The target was a DUF1937 domain-containing protein from a viral metagenome.

Target sequence: MDKKIVYLAIPYSHPDPDIRKMRFELANKMAAKLLEEEFNVLSPISHSHPISLYMENSNDSDYWTKNSLEFLKFCDELIVYCLPGWEGSKGVAKEIEFAKAKGIPIRYLEG

Starting nanobody, numbered sequentially like the target: QVQLQESGGGLVQPGGSLRLSCAASGTISSDSVLGWYRQAPGKERELVASIITRRAKYYAESVEGRFTISRDNVKNTLYLQMNSLKPEDTAMYYCRDFDSDSWGQGTQVTVSS

Folding the sequences together gives this model.
Amino acid sequence: MDKKIVYLAIPYSHPDPDIRKMRFELANKMAAKLLEEEFNVLSPISHSHPISLYMENSNDSDYWTKNSLEFLKFCDELIVYCLPGWEGSKGVAKEIEFAKAKGIPIRYLEG
Amino acid sequence: QVQLQESGGGLVQPGGSLRLSCAASGTISSDSVLGWYRQAPGKERELVASIITRRAKYYAESVEGRFTISRDNVKNTLYLQMNSLKPEDTAMYYCRDFDSDSWGQGTQVTVSS
């Protein structure tokens, strides 16, 4: 049996780079936990944060959202990491909206 | 509106331990990140550790495994337990509430033989 491919959604964007650094680390730790639970994990923040250091306009949320949604459509499940404040994240909201429209199951994990 | 006051600093030998406290006056949001920063002479202030919830914490690589951040919601207090202290940990330590961008005045930690 093939393992599920899960997409890990976490709030990331914030004007304070120390908050973005913390959110990146939390994404990595949760992705590692899910890998240990035998999921195949796509963690967009773990992917985009280090790449963004080499890009101009690295904080263009529309670009990163469009890029991440291209991968979400191939995932078996959307997992939302419910850190405090997640309900106000525009990026997470777009991922939830996309998953609902495509019939991708959504699971919520407490922060 | 939030005022923060650090305490618990002092002089300690290498390998020793200290526990810093940060008492808050006023209301701190349960969604706010609280953090400890430090600034050594001639260096930029750096984030040492931060916390949202008991399970959502960050540590700088230089202190990982030696320092533990925690918060006590009843006492409205943030803590930093510092173990296995090294001379390079010598700095003024500040607490911060990220939501209000409030800072304490700092507490000095000196690690010296």
């Amino acid at each position: 049996m093939d393992k599920k491919i899960v997409y890990l959604a976490i709030p990331y964007s914030h004007p304070d780079p120390d908050i973005r650094k913390m959110r990146f680390e939390l994404a990595n730790k949760m992705a590692a936990k899910l890998l240990e639970e035998e999921f195949n994990v796509l963690s967009p923040i773990s992917h985009s944060h280090p790449i963004s250091l080499y890009m101009e306009n690295s904080n263009d949320s529309d670009y990163w959202t469009k890029n991440s949604l291209e991968f979400l459509k191939f995932c078996d499940e959307l997992i939302v990491y419910c850190l405090p404040g997640w309900e106000g994240s525009k990026g997470v909201a777009k991922e939830i909206e996309f998953a609902k429209a495509k019939g991708i199951p959504i699971r919520y994990l407490e922060g | 509106q939030v005022q923060l006051q650090e305490s618990g600093g002092g002089l300690v030998q290498p390998g020793g331990s200290l526990r810093l406290s940060c008492a808050a006056s006023g209301t701190i949001s349960s969604d706010s990140v609280l953090g400890w920063y430090r600034q050594a002479p001639g260096k930029e202030r750096e984030l040492v550790a931060s916390i949202i919830t008991r399970r959502a914490k960050y540590y700088a690589e230089s202190v990982e495994g030696r320092f533990t951040i925690s918060r006590d919601n009843v006492k409205n207090t943030l803590y930093l337990q510092m173990n296995s202290l090294k001379p390079e940990d010598t700095a003024m330590y500040y607490c911060r509430d990220f939501d209000s961008d409030s800072w304490g005045q700092g507490t000095q930690v000196t690690v010296s033989s």

All structures and binding outcomes described here came from a model, and none was measured.

## Mutant 1: I52K

I52K replaced a CDR2 isoleucine that rested against the target's M22 and P84. The prediction was that, if tested, it would fall far behind the starting design. No reliable binding position emerged, probably because a charged side chain was poorly suited to these nonpolar neighbors.

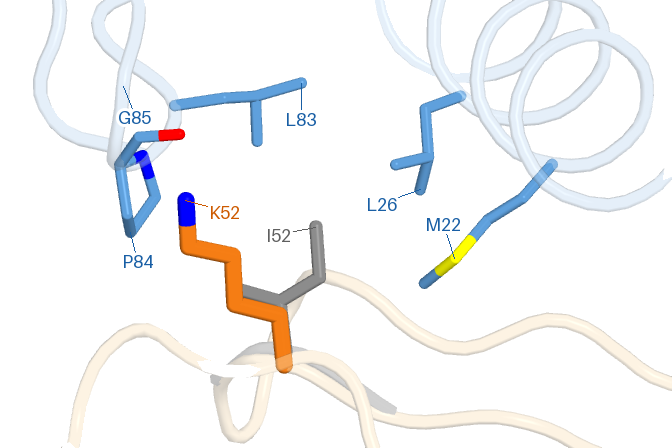
I52K overlaid on the earlier pose, with the old side chain gray, the new one orange, and target residues, including M22 and P84, blue. Throughout, dashed lines are the polar contacts of just the one model drawn; a bond that most other predictions lack is treated as absent in the text.

## Mutant 2: A56P

A56P altered a CDR2 alanine in contact with the target's L26. Predicted affinity dropped sharply, and the model could not settle on a complex. Proline restricts the backbone and lacks an amide hydrogen, so it may have distorted the loop.

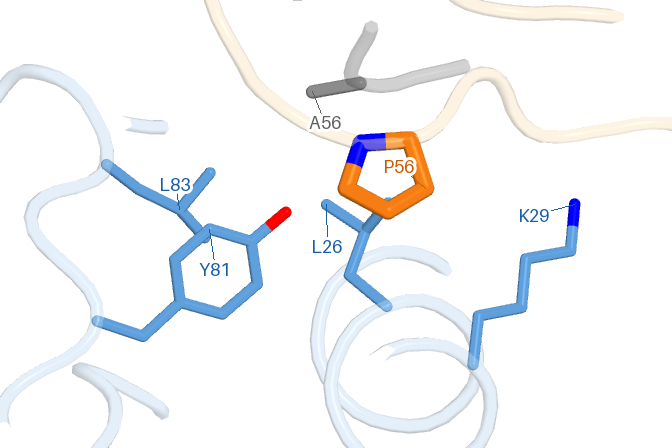
A56P overlaid on the earlier pose, near the target's L26, K29, Y81 and L83.

## Mutant 3: V33I

In CDR1, V33 touched the target's I19 and M22. V33I made for a better predicted binder and became the working design. The isoleucine kept M22 but no longer reached I19. Its extra carbon may have improved the nonpolar fit, although the contacts alone did not explain the gain.

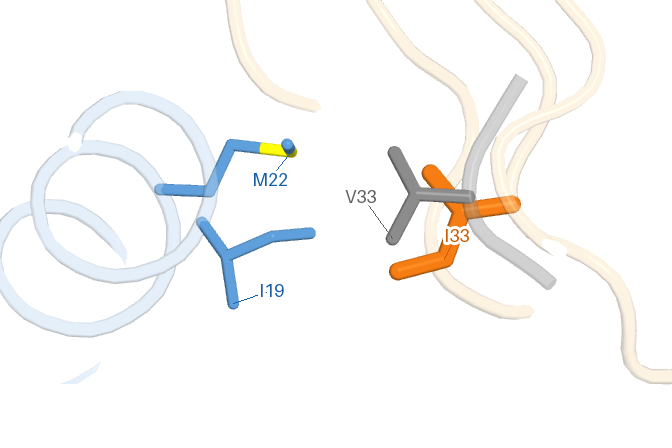
V33I with the target's I19 and M22.

## Mutant 4: D31K

D31K reversed the charge of a CDR1 residue that had no consistent target contact in the working design. The mutant looked like a much worse binder in the model. Lysine reached the target's P84, but the binder's L47, I52 and T53 lost M22, L26 and G111 respectively. The new contact apparently came at the cost of the fit elsewhere.

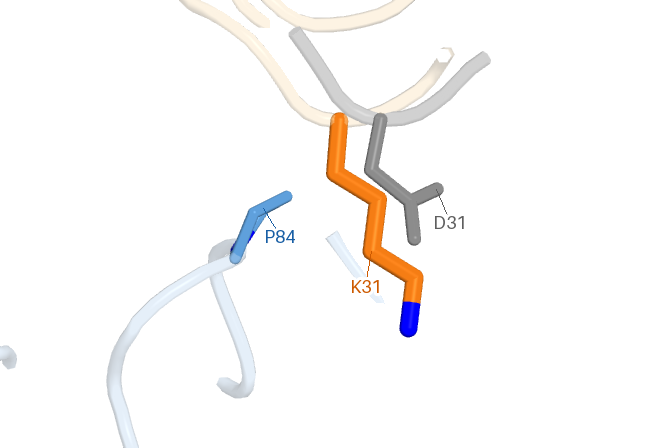
D31K beside the target's P84.

## Mutant 5: K57T

K57T shortened a CDR2 lysine that only grazed the target's L26 and K29. It was expected to trail the working design by a wide margin, and its placement on the target was uncertain. Such light contacts did not explain the loss. Threonine's branching near the backbone may have disturbed the loop.

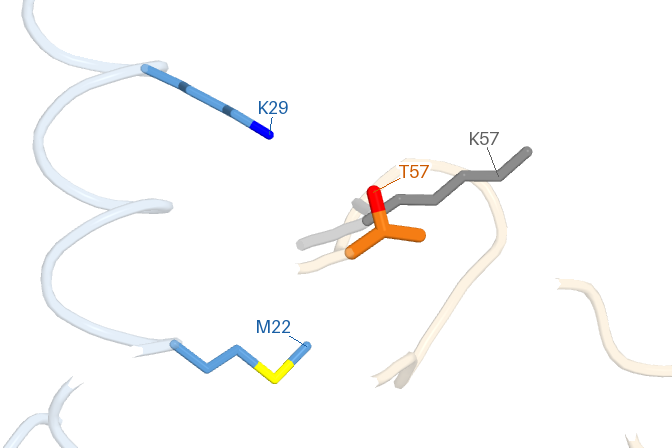
K57T with the target's M22 and K29.

## Mutant 6: I52L

The binder's I52 now lay against the target's M22, L26 and P84. With I52L, predicted affinity improved, and the working design carried both V33I and I52L from here on. Leucine kept the same partners, while the binder's I33 gained P84 and S50 gained M22. Moving the branch point outward probably let an equally large nonpolar side chain seat more snugly.

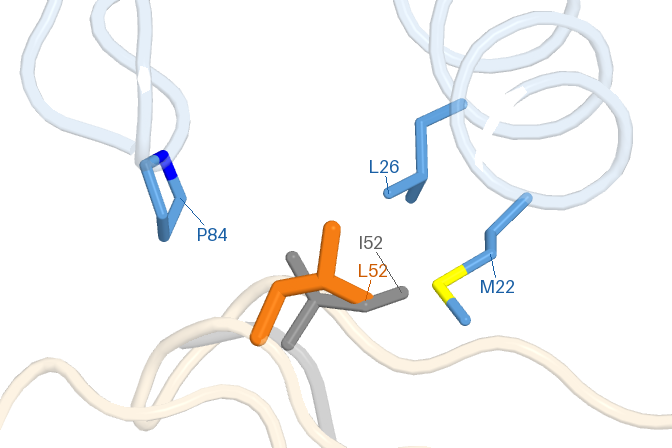
I52L among the target's M22, L26 and P84.

## Mutant 7: L52K

L52K put lysine in place of the leucine contacting the target's M22, L26 and P84. It made for a far worse predicted binder, with no dependable pose. As with I52K, the likely cost was burying a charge in a hydrophobic patch.

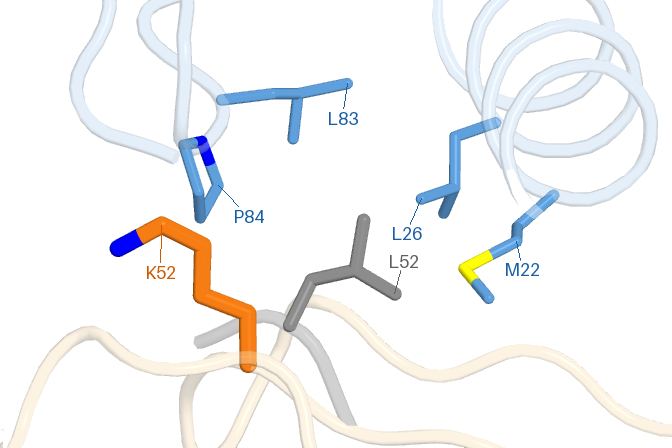
L52K overlaid on the earlier pose, near the target's M22, L26, L83 and P84.

## Mutant 8: D31K

D31K was introduced into the updated working design, where the aspartate just brushed the target's P84. The mutant looked much weaker in the prediction. Lysine leaned on P84, but the salt bridge between the binder's R55 and the target's E110 disappeared. Again, a gain at position 31 seemed to displace contacts elsewhere.

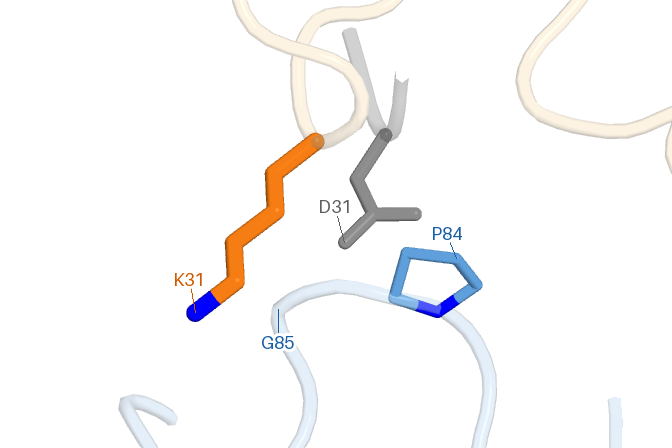
D31K near the target's P84 and G85.

## Mutant 9: R54P

R54P changed a CDR2 arginine with no lasting target contact. It was predicted to come out about level with the working design and was not carried forward. Proline made no steady contact either, and the backbone here apparently tolerated its ring.

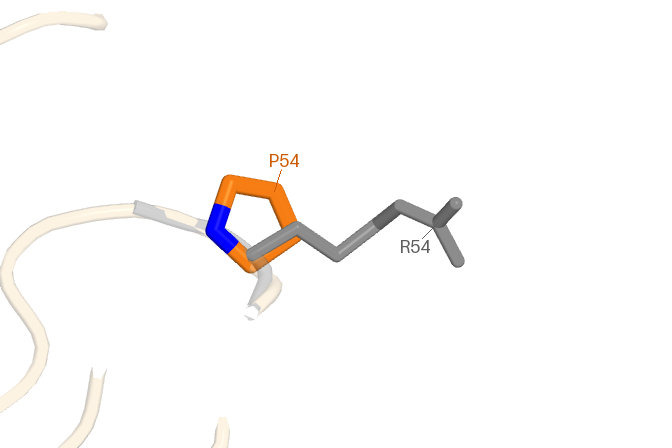
R54P, with no target residue close enough to be drawn.

## Mutant 10: D31W

D31W placed a large aromatic ring where the binder's aspartate skimmed the target's P84. Computed affinity fell steeply, and no convincing complex formed. With both lysine and tryptophan disfavored, this position may have needed a short side chain, a negative charge, or both.

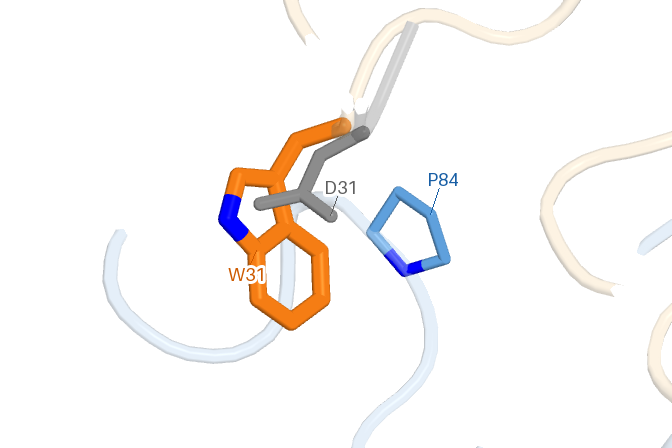
D31W overlaid on the earlier pose, beside the target's P84.

## Mutant 11: T53N

In CDR2, T53 touched the target's P84 and G111 and hydrogen-bonded to the G111 backbone. T53N made for a much poorer binder in the model. Asparagine still touched G111 but lost P84 and the hydrogen bond, and the binder's S50 lost M22. Threonine probably suited the site by offering a hydroxyl and a methyl group in one compact side chain.

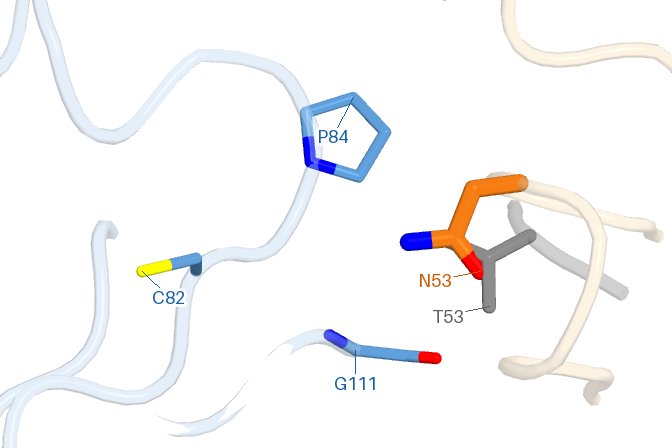
T53N with the target's C82, P84 and G111.

## Mutant 12: K57I

K57I substituted isoleucine for the binder lysine lying at the edge of the target's L26 and K29. It looked far worse than the working design in the prediction. Isoleucine only brushed M22, L26 and K29, while the binder's L52 slipped off M22 and L26 toward L83. Isoleucine, like threonine, branches near the backbone, so both may have reshaped CDR2.

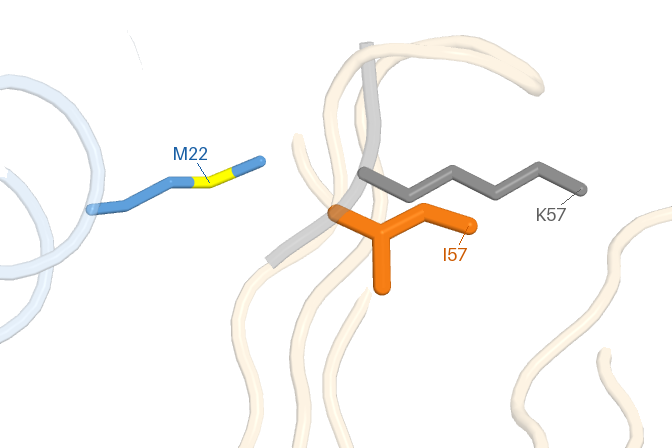
K57I near the target's M22.

## Mutant 13: Y58F

Y58F removed the hydroxyl from a CDR2 tyrosine lying along the target's K21, M22 and E25. The mutant was expected to finish well behind the working design. Phenylalanine kept those partners, but the binder's S50 and L52 lost M22, and I33 traded P84 for I19. The hydroxyl may have helped orient the ring beside the charged target residues, although no hydrogen bond from it to the target was seen.

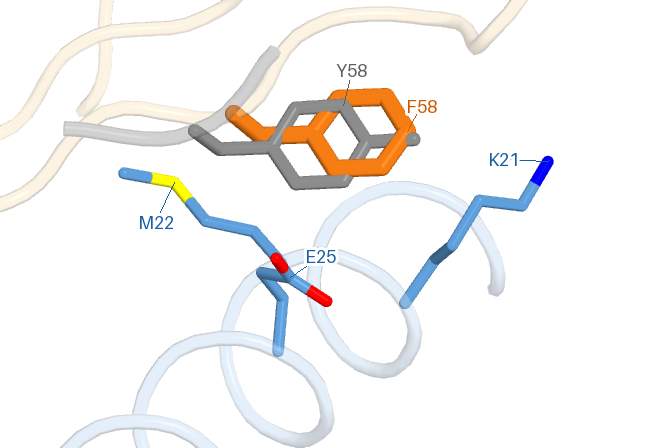
Y58F against the target's K21, M22 and E25.

## Mutant 14: S50K

S50K lengthened a small CDR2 residue that touched the target's M22. Modelled affinity was greatly reduced, and the nanobody found no well-defined position. A long, charged side chain probably could not fit so close to the methionine.

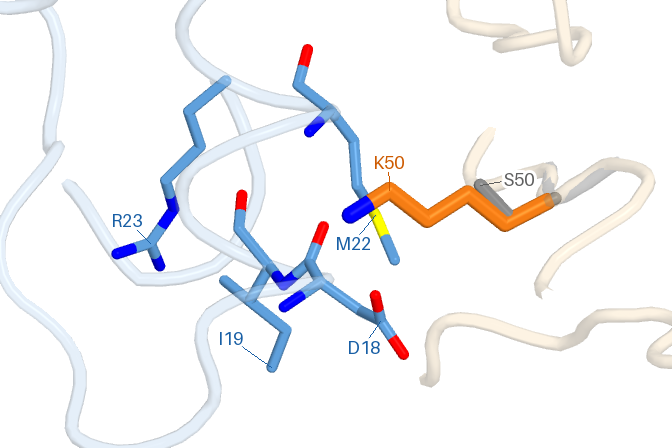
S50K overlaid on the earlier pose, near the target's D18, I19, M22 and R23.

## Mutant 15: I33R

The binder's I33 contacted the target's M22 and P84. I33R made for a much worse predicted binder, which the model could not place with confidence. Arginine likely brought too much bulk and charge to the nonpolar patch shared with the binder's L52.

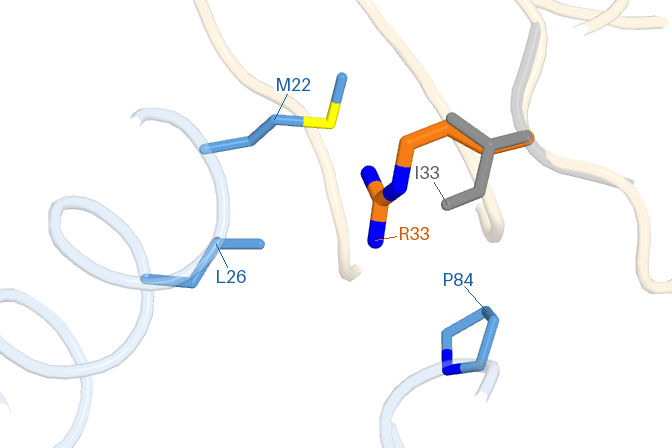
I33R overlaid on the earlier pose, near the target's M22, L26 and P84.

## Mutant 16: F98I

F98I replaced a CDR3 ring that covered the target's I19 and M22. The model made it look like a far weaker binder. Isoleucine held only I19, the binder's I33 lost M22, and framework Y37 left the target's D18 to hydrogen-bond with D16. The smaller side chain probably could not span the same surface, letting its neighbors shift.

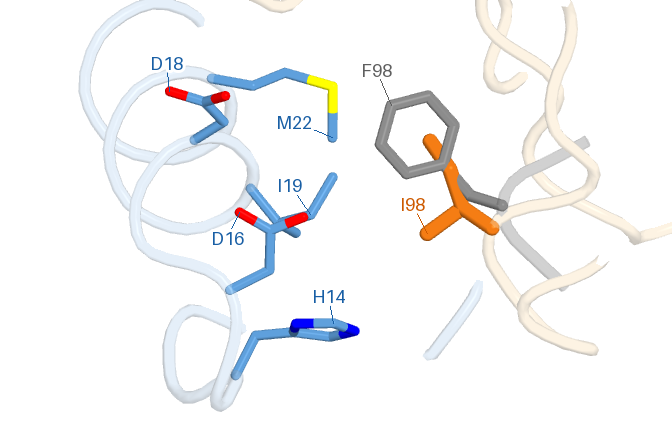
F98I with the target's D16, D18, I19 and M22.

## Mutant 17: I33V

I33V restored the starting valine where the binder's isoleucine touched the target's M22 and P84. It was predicted to land far behind the working design. Valine contacted I19 and M22 but not P84, while the binder's S50 lost M22 and L52 lost M22 and L26. Leucine at 52 therefore seemed to depend on isoleucine at 33 for its fit.

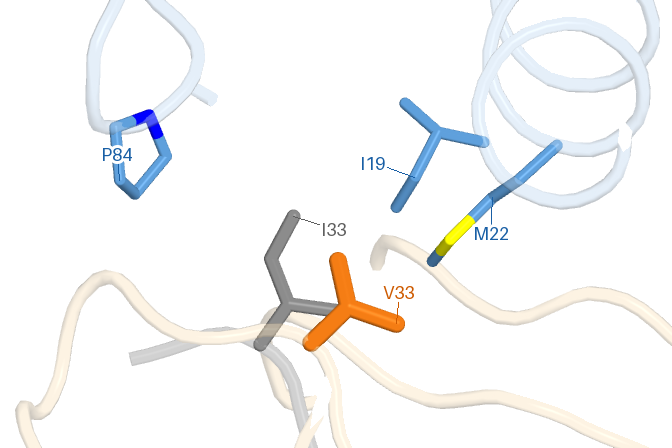
I33V with the target's I19, M22 and P84.

## The resulting design

The best design combined V33I and I52L. It was predicted to bind far better than the starting nanobody, although confidence in its interface was only moderate.

Final sequence: QVQLQESGGGLVQPGGSLRLSCAASGTISSDSILGWYRQAPGKERELVASILTRRAKYYAESVEGRFTISRDNVKNTLYLQMNSLKPEDTAMYYCRDFDSDSWGQGTQVTVSS

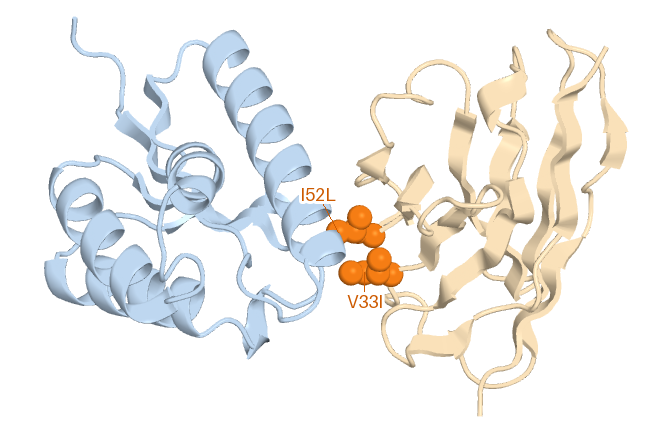
The whole final complex, with the target pale blue, the binder pale orange, and the side chains changed from the start as orange spheres.

## What the target wanted

The predictions favored close nonpolar packing around the target's M22, extending to I19, L26 and P84. On the binder, this meant isoleucine at 33, leucine at 52 and an aromatic ring at 98, supported by L47 and the small S50 and A56. Tyrosine was preferred to phenylalanine at 58, and threonine to asparagine at 53, where it hydrogen-bonded to the target's G111 backbone.

Polar contacts surrounded this core. The binder's Y37 hydrogen-bonded to the target's D18, and its R55, R96 and E64 formed salt bridges with E110, D16 and K29 respectively, although E64 also sat near the like-charged E25. None of these binder residues was mutated, so their individual value remained untested.

The predictions disfavored long, positively charged side chains at binder positions 33, 50 and 52, proline at 56, lysine or tryptophan at 31, and threonine or isoleucine at 57. Positions 31 and 57 were sensitive despite scarcely meeting the target, whereas 54 accepted proline without benefit. What the model rewarded was a small adjustment of hydrophobic shape that kept the surrounding interface in place.